# Side-chain swaps in a minibinder against ElbB

The target was the isoprenoid biosynthesis glyoxalase ElbB.

Target sequence: MKKIGVVLAGCGSQDGSEIHEATLTLYFLDKLGAEIQCFAPNISQWHIIDHYSDKVQEGTDRNMLIEAARIARGAIRDLQELEIDSLDGIIFPGGFGVAKNLCDFAFKNENCQVNQDVANIILEMHEAGKPQGFICIAPVLAARVLGKFHPELTIGNDPATAKILEDWGAVHVISGVDEMVYDPKHKIVSTAAYMLGPTISKIAIGIEKLVAKVMEV

Starting binder sequence: MSEAEEKYEEFIEFVRQLLEQIDDPDFDEEAAKRKAENFLEWIQKNADDPEAFPYVGQMFFFLMMYRSLRGDEEHLKEHMENFLREVEQ

The two are predicted to dock like this:
Amino acid sequence: MKKIGVVLAGCGSQDGSEIHEATLTLYFLDKLGAEIQCFAPNISQWHIIDHYSDKVQEGTDRNMLIEAARIARGAIRDLQELEIDSLDGIIFPGGFGVAKNLCDFAFKNENCQVNQDVANIILEMHEAGKPQGFICIAPVLAARVLGKFHPELTIGNDPATAKILEDWGAVHVISGVDEMVYDPKHKIVSTAAYMLGPTISKIAIGIEKLVAKVMEV
Amino acid sequence: MSEAEEKYEEFIEFVRQLLEQIDDPDFDEEAAKRKAENFLEWIQKNADDPEAFPYVGQMFFFLMMYRSLRGDEEHLKEHMENFLREVEQ
């Protein structure tokens, strides 16, 4: 039985983990018989967004771990409790909260820095030769941490984002929503998902391929 | 010029006008939101069109980031400025 970590960044497409992408990840992992271990940082979210009005809400605070527990149905632990040796692979669902909470790409672009714990986990999984999946905007994390190794990965077809990832050393592969890109040398799996703007049924195709690859290798 | 390229040029002009108008006390935020929604609808209908494919990712990524930054004017302006700087190269 494969033990797969899933790292969440809160709960919401605009201020946390993308709920569809996270849920589909959990669904396909469960369907393949994985032991799923969810994690999230135990810190405040950068933004709180009213997804009904599409506006940043001020004067409130939400804890990323508490919010991510809404996706995981309470089956989640603080990211600081994550043990690399207990995992066979790891997946980072997307959401614009990944670019705000797990790193600051949404604000710093080419000067992005990744959360220390997240960066350490990505590097240690890589050094252990374990597969890592990155969905939607999440490949920014892999490119920033592992860029010197020139991993092949995709965020779909946004040239401006691709240029930044390549400046960090990654090799961007243009892809469609139903495609998965696998770098067999570094065991990096990626899929564009909502970076390309389709429907939930369309993004499920690429996410299923990503999950299957992480379970296979 | 293809239809998709014309749509992309319309989109660039939308972003330029948005940046110019966002500090205007008469700025019609609801009209801007409706126009953004129209671009999103076009993207969804044309995402599989090979002629539209070169533009869809840029348009969609901008619009999702725009939605996620509404109410954070400093970062929203920076996002618009970065986009316009990139397309002017």
């Amino acid at each position: 039985m494969k033990k797969i970590g899933v790292v969440l960044a809160g709960c919401g497409s605009q201020d946390g983990s993308e709920i569809h992408e996270a849920t589909l990840t959990l669904y396909f992992l469960d369907k393949l018989g994985a032991e799923i271990q969810c994690f999230a940082p135990n810190i405040s979210q950068w933004h709180i967004i009213d997804h009904y009005s599409d506006k940043v809400q001020e004067g409130t605070d939400r804890n990323m771990l508490i919010e991510a527990a809404r996706i995981a149905r309470g089956a989640i632990r603080d990211l600081q409790e994550l043990e690399i040796d207990s995992l066979d692979g790891i997946i980072f669902p997307g959401g614009f909260g990944v670019a705000k909470n797990l790193c600051d790409f949404a604000f710093k672009n080419e000067n992005c820095q990744v959360n220390q714990d997240v960066a350490n986990i990505i590097l240690e999984m890589h050094e252990a030769g374990k597969p890592q999946g990155f969905i939607c905007i999440a490949p920014v994390l892999a490119a920033r941490v592992l860029g010197k190794f020139h991993p092949e990965l995709t965020i779909g077809n946004d040239p401006a984002t691709a240029k930044i990832l390549e400046d960090w050393g990654a090799v961007h592969v243009i892809s469609g929503v139903d495609e998965m890109v696998y770098d067999p040398k570094h065991k990096i799996v990626s899929t564009a998902a909502y970076m390309l703007g389709p429907t939930i049924s369309k993004i499920a195709i690429g996410i299923e391929k990503l999950v299957a690859k992480v379970m296979e290798v | 010029m293809s239809e998709a390229e014309e749509k992309y040029e319309e989109f660039i002009e939308f972003v330029r006008q948005l940046l110019e108008q966002i500090d205007d006390p008469d700025f019609d935020e609801e009209a801007a939101k409706r126009k953004a929604e129209n671009f999103l609808e076009w993207i969804q209908k044309n995402a599989d069109d090979p002629e539209a494919f070169p533009y869809v990712g840029q348009m969609f990524f901008f619009l999702m980031m725009y939605r996620s930054l509404r109410g954070d004017e400093e970062h929203l302006k920076e996002h618009m400025e970065n986009f316009l700087r990139e397309v002017e190269q």

Nothing was measured experimentally; all structures and binding effects are computational predictions.

## 1. Q58V

The swap Q58V, in helix 3 of the binder, left computed binding about level with the starting design, which remained the baseline. Glutamine had rested against target P159, whereas the shorter valine only grazed target N157, D158 and P159. Loosening this contact carried no evident cost, which suggests that the glutamine contributed little.

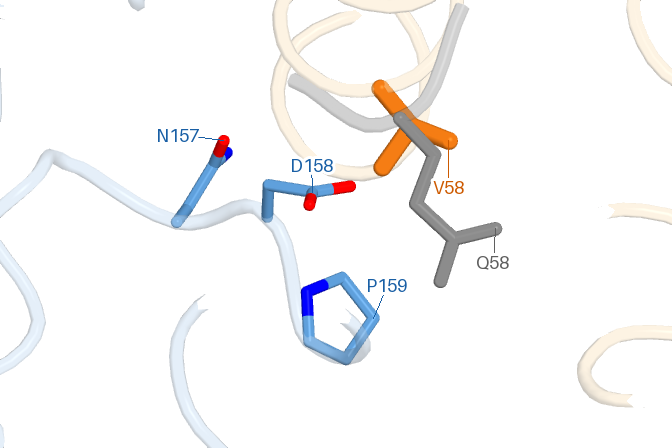
Q58V beside target N157, D158 and P159, with the old side chain in gray, the new one in orange and target residues in blue. Each close-up shows one of several predicted models, with close polar atoms joined by dashes; the text counts only contacts that most of the models share.

## 2. Q58I

With Q58I, the modelled interaction was again essentially unchanged, and the swap was not kept. Isoleucine, one carbon larger than valine, preserved the packing against target P159. A hydrocarbon side chain is a reasonable partner for a proline ring, but here it offered no apparent advantage over glutamine.

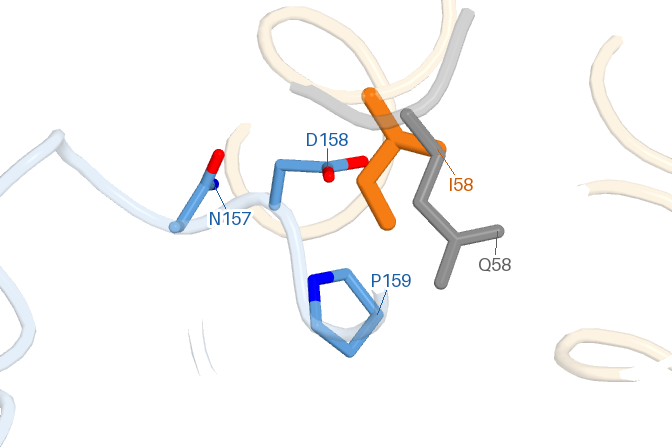
Q58I with target N157, D158 and P159.

## 3. S68K

S68K, near the end of helix 3, brought a large predicted loss and was discarded. The serine had lain against target Q14 while its backbone hydrogen-bonded to target Q14 and K100. The lysine variant could not be placed reliably, so its contacts are unknown. A long, positively charged side chain may have been hard to accommodate in a snug site beside the target's own lysine.

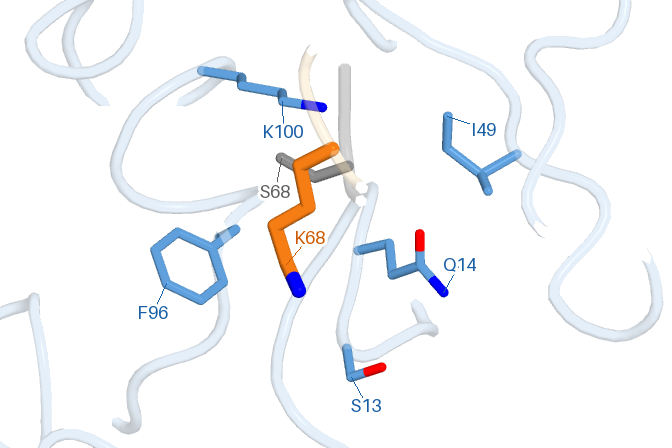
S68K among target S13, Q14, I49, F96 and K100.

## 4. S68A

Computed binding went down with S68A, so serine stayed. Alanine retained the backbone hydrogen bond to target K100, but gave up the contacts with target Q14 and leaned on target F96 instead. Since alanine is serine without its hydroxyl, small size alone seemed insufficient. A small polar group may better suit the neighbouring glutamine.

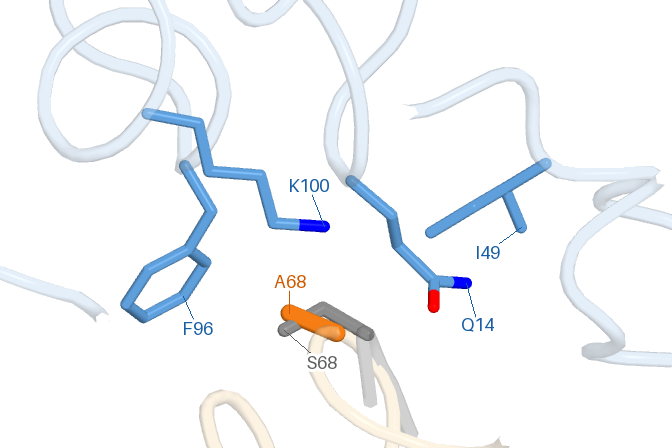
S68A with target Q14, I49, F96 and K100.

## 5. G71N

The modelled interaction got weaker with G71N, in the loop after helix 3, and the baseline stood. Glycine had only brushed target V56 and E58. Asparagine packed against V56, but the adjacent binder residue R70 lost its backbone-to-backbone hydrogen bond with that same valine. Glycine permits backbone angles that most residues find costly, so the added side chain may have disturbed the loop's alignment. A new contact between binder Q44 and target T199 did not make up the difference.

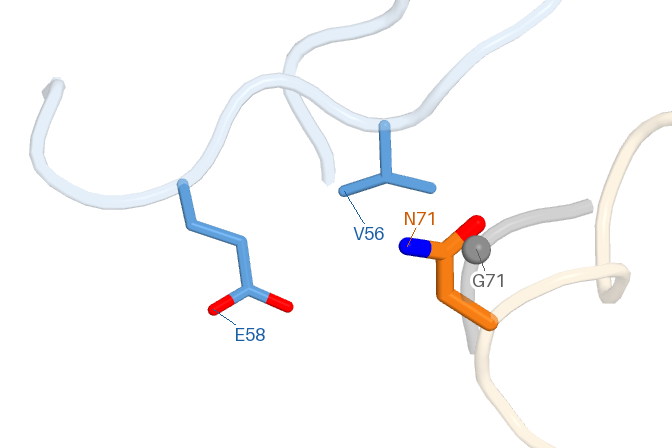
G71N near target V56 and E58.

## 6. D72G

D72G, in the same loop, sent computed binding sharply down and was dropped. Aspartate had both hydrogen-bonded to and packed against target H47, a natural pairing of a carboxylate with an imidazole ring. No dependable bound arrangement emerged for the variant. Removing the side chain plausibly cost the loop an anchor, and a second consecutive glycine may also have made it too flexible.

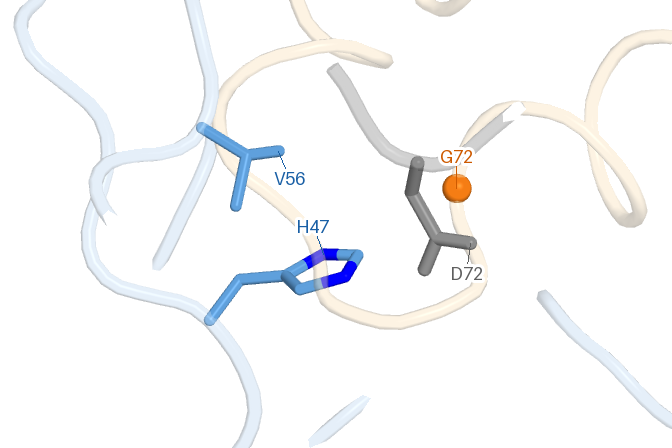
D72G, superimposed on the earlier design's pose, with target H47 and V56.

## 7. S68E

A large predicted loss followed S68E, and the baseline was retained. As with lysine, the position of the bound variant was too uncertain to tell what replaced serine's contacts with target Q14 and K100. Glutamate might have been expected to pair with K100, yet long side chains of either charge fared much worse than serine. Together with the milder loss for alanine, this pointed to limited room more than to the sign of the charge.

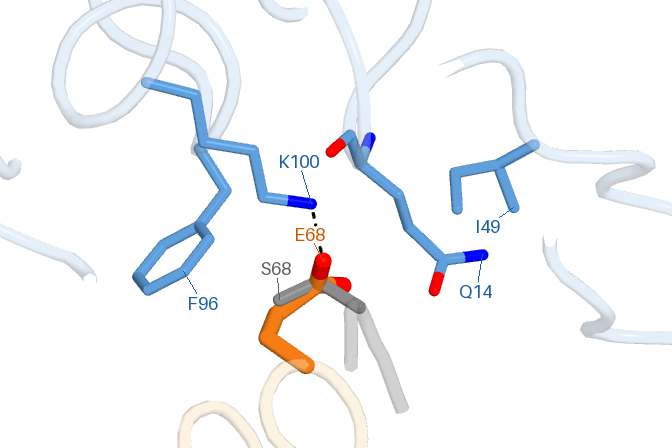
S68E among target Q14, I49, F96 and K100.

## 8. Q58M

Q58M made no appreciable difference to computed binding and was not carried forward. The flexible methionine lay against target P159, much as glutamine had. Glutamine, valine, isoleucine and methionine had now performed alike, so binder position 58 appeared tolerant of both shape and polarity.

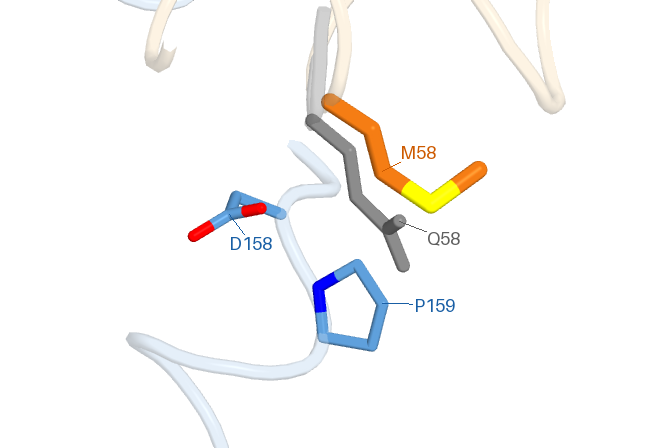
Q58M beside target D158 and P159.

## 9. E29D

E29D, in helix 2, produced a predicted gain and became the baseline. Glutamate had formed a salt bridge with target K55, which aspartate, with the same charge but one methylene fewer, scarcely reached. Elsewhere, binder K33 settled against target D54, binder E37 came near that same negative charge, and binder F53 lost its packing with target G176. These contacts do not readily explain the gain, since a lost salt bridge and an approach of like charges would ordinarily be unfavorable.

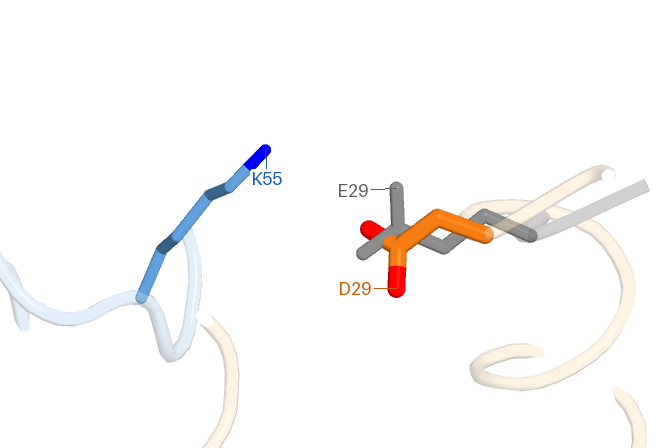
E29D with target K55.

## 10. F53L

Against the new baseline, F53L in helix 3 weakened the modelled interaction, and phenylalanine was kept. Its ring had spanned target N157 and I174. Leucine maintained the packing and the backbone hydrogen bond with N157 but no longer reached I174. The likely cost was the hydrophobic contact that the broader aromatic side chain had made with that isoleucine.

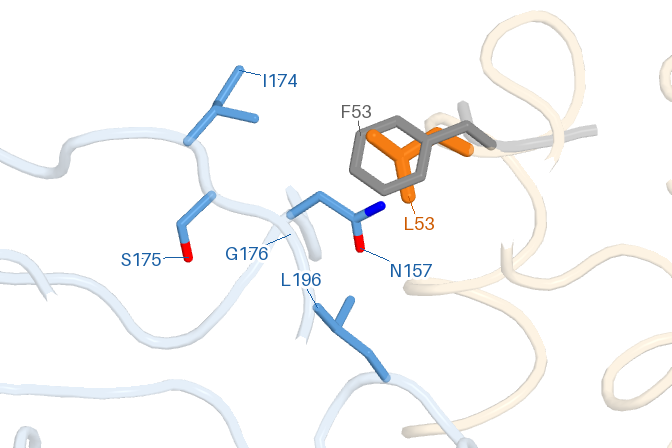
F53L with target N157, I174, S175, G176 and L196.

## 11. K33H

Computed binding held roughly steady with K33H, in helix 2, so lysine remained. Lysine had packed against target D54; histidine did so too and added a hydrogen bond to it. Binder D29 formed a salt bridge with target K55, while binder R70 moved against K55, bringing positive charges together. The favorable and unfavorable changes may have cancelled, or the new polar bonds may have been worth little more than the bonds to water they replaced.

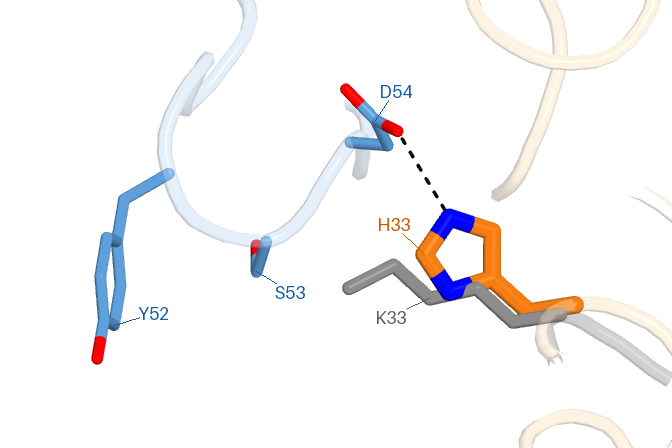
K33H beside target Y52, S53 and D54.

## 12. S68A

Repeated on the baseline carrying E29D, S68A again gave a predicted loss and was set aside. Alanine once more exchanged packing against target Q14 for target F96 while keeping the backbone hydrogen bond to target K100. Binder F53 regained its contact with target G176, without rescuing the variant. The same outcome in both backgrounds supported a local preference for serine.

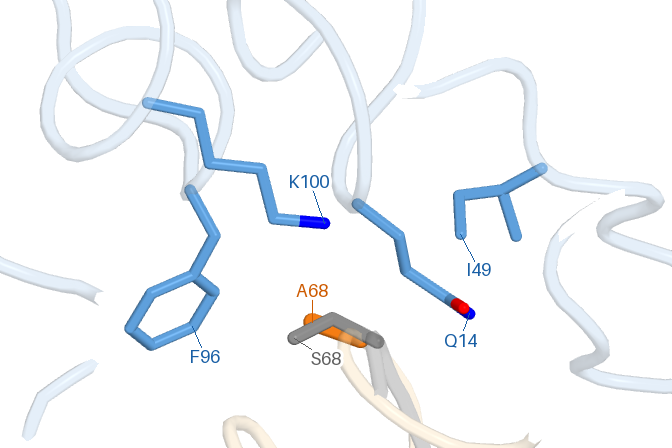
S68A shown with target Q14, I49, F96 and K100.

## 13. G71S

G71S lowered computed binding and was not adopted. Where glycine had made only glancing contact with target K55, V56 and E58, serine packed against V56 and hydrogen-bonded to its backbone. Among several shifts elsewhere, however, binder R70 lost its hydrogen bond to the backbone of target D54. Both replacements of G71 had thus added local contact while costing R70 a hydrogen bond, suggesting that glycine served mainly to let its neighbour sit well.

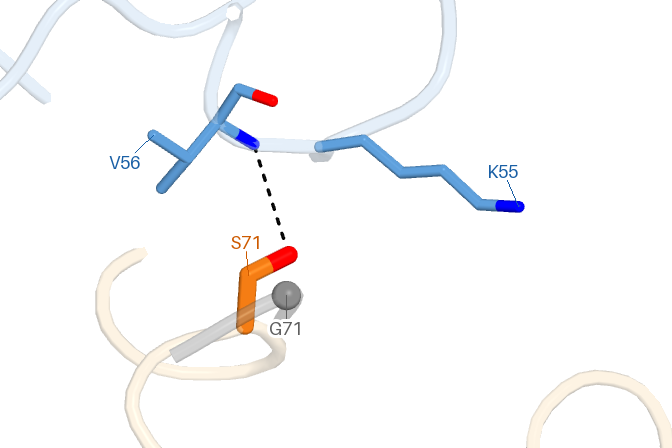
G71S near target K55 and V56.

## 14. F60N

With F60N, in helix 3, the modelled interaction got much stronger, and this variant became the baseline. Phenylalanine had lain across target Y194, L196 and G197. Asparagine kept the contact with L196 and formed hydrogen bonds to the backbone of target Y194 and M195. Binder Q44 also came to rest on target P198 and T199, and binder D29 made a salt bridge with target K55.

Although the side chains of this target loop are largely hydrophobic, its backbone offers polar groups that an amide can satisfy and a phenyl ring cannot. That match probably contributed to the gain, and the smaller residue may also have let helix 2 approach more closely.

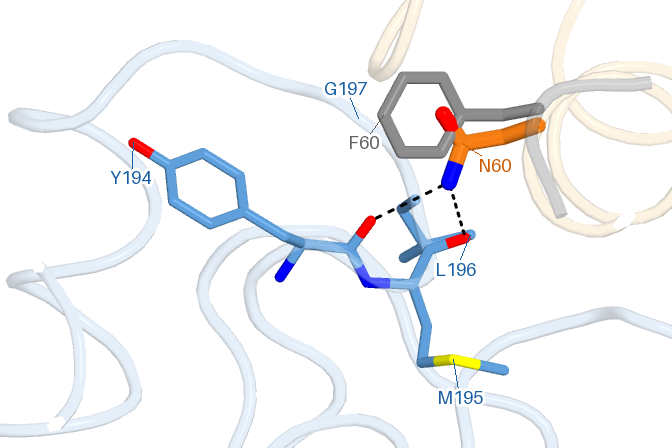
F60N with target Y194, M195, L196 and G197.

## 15. V87A

V87A, near the end of helix 4, yielded neither a clear predicted gain nor a loss, and the baseline was unchanged. Neither valine nor alanine made persistent contact with the target. The result was consistent with a position outside the interface, where alanine is readily accepted in a helix.

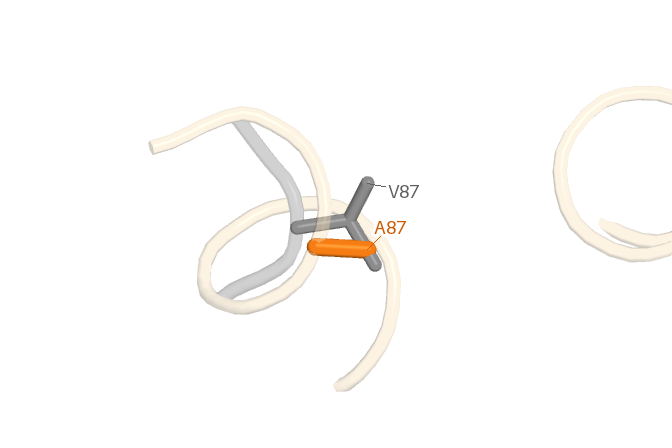
V87A, with no target residue close enough to be drawn.

## 16. D48E

After D48E, in the loop between helices 2 and 3, computed binding stayed about the same, and aspartate was retained. Both acids packed against target V177 and formed a salt bridge with target K202. The longer glutamate also lay along K202, but approached the negative charge of target D178. Meanwhile, the backbone of binder G57 gained a hydrogen bond to target N157, and binder N60 lost its packing with target L196. The extra reach seemed to trade one advantage for another.

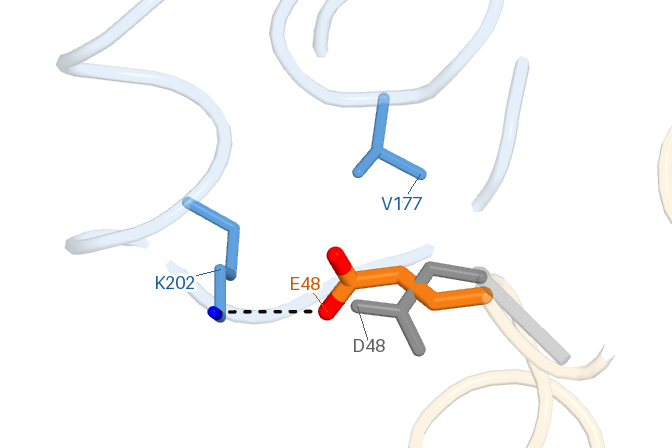
D48E beside target V177 and K202.

## The resulting design and what ElbB favors

The best design came from trial 14 and carried E29D/F60N, a large predicted gain over the start.

Final binder sequence: MSEAEEKYEEFIEFVRQLLEQIDDPDFDDEAAKRKAENFLEWIQKNADDPEAFPYVGQMNFFLMMYRSLRGDEEHLKEHMENFLREVEQ

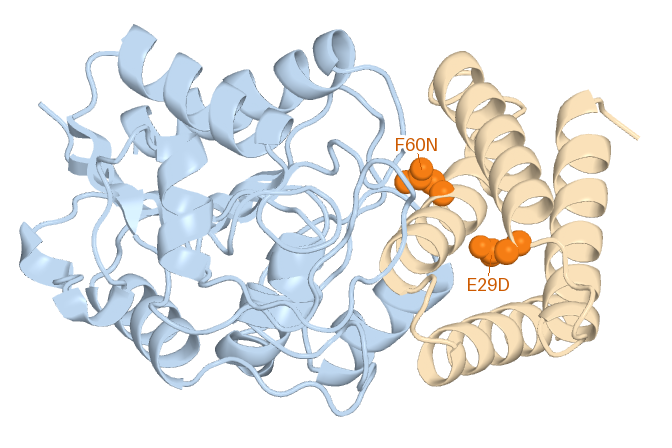
The whole final complex, with the target in pale blue, the binder in pale orange and the E29D/F60N side chains as orange spheres.

The predictions favor an interface built on binder helix 3 and the loop that follows it. At position 60 they prefer asparagine, a compact amide able to bond to the backbone of target Y194 and M195, whereas at position 53 they prefer an aromatic ring that reaches target I174. Binder F61, M64 and M65 supplied hydrophobic packing around target F96, although no trial tested them.

Further along, the favored residues are a small polar serine at 68 beside target Q14 and K100, glycine at 71, and aspartate at 72 against target H47, with binder R70 bonded to the backbone of target S53, D54 and V56. Aspartate is preferred to glutamate at binder position 29, for reasons that remain unclear, while positions 33, 48, 58 and 87 tolerated the swaps tried. The predictions argue against long charged residues or alanine at 68, a side chain at 71, removal of the side chain at 72, and leucine in place of the ring at 53.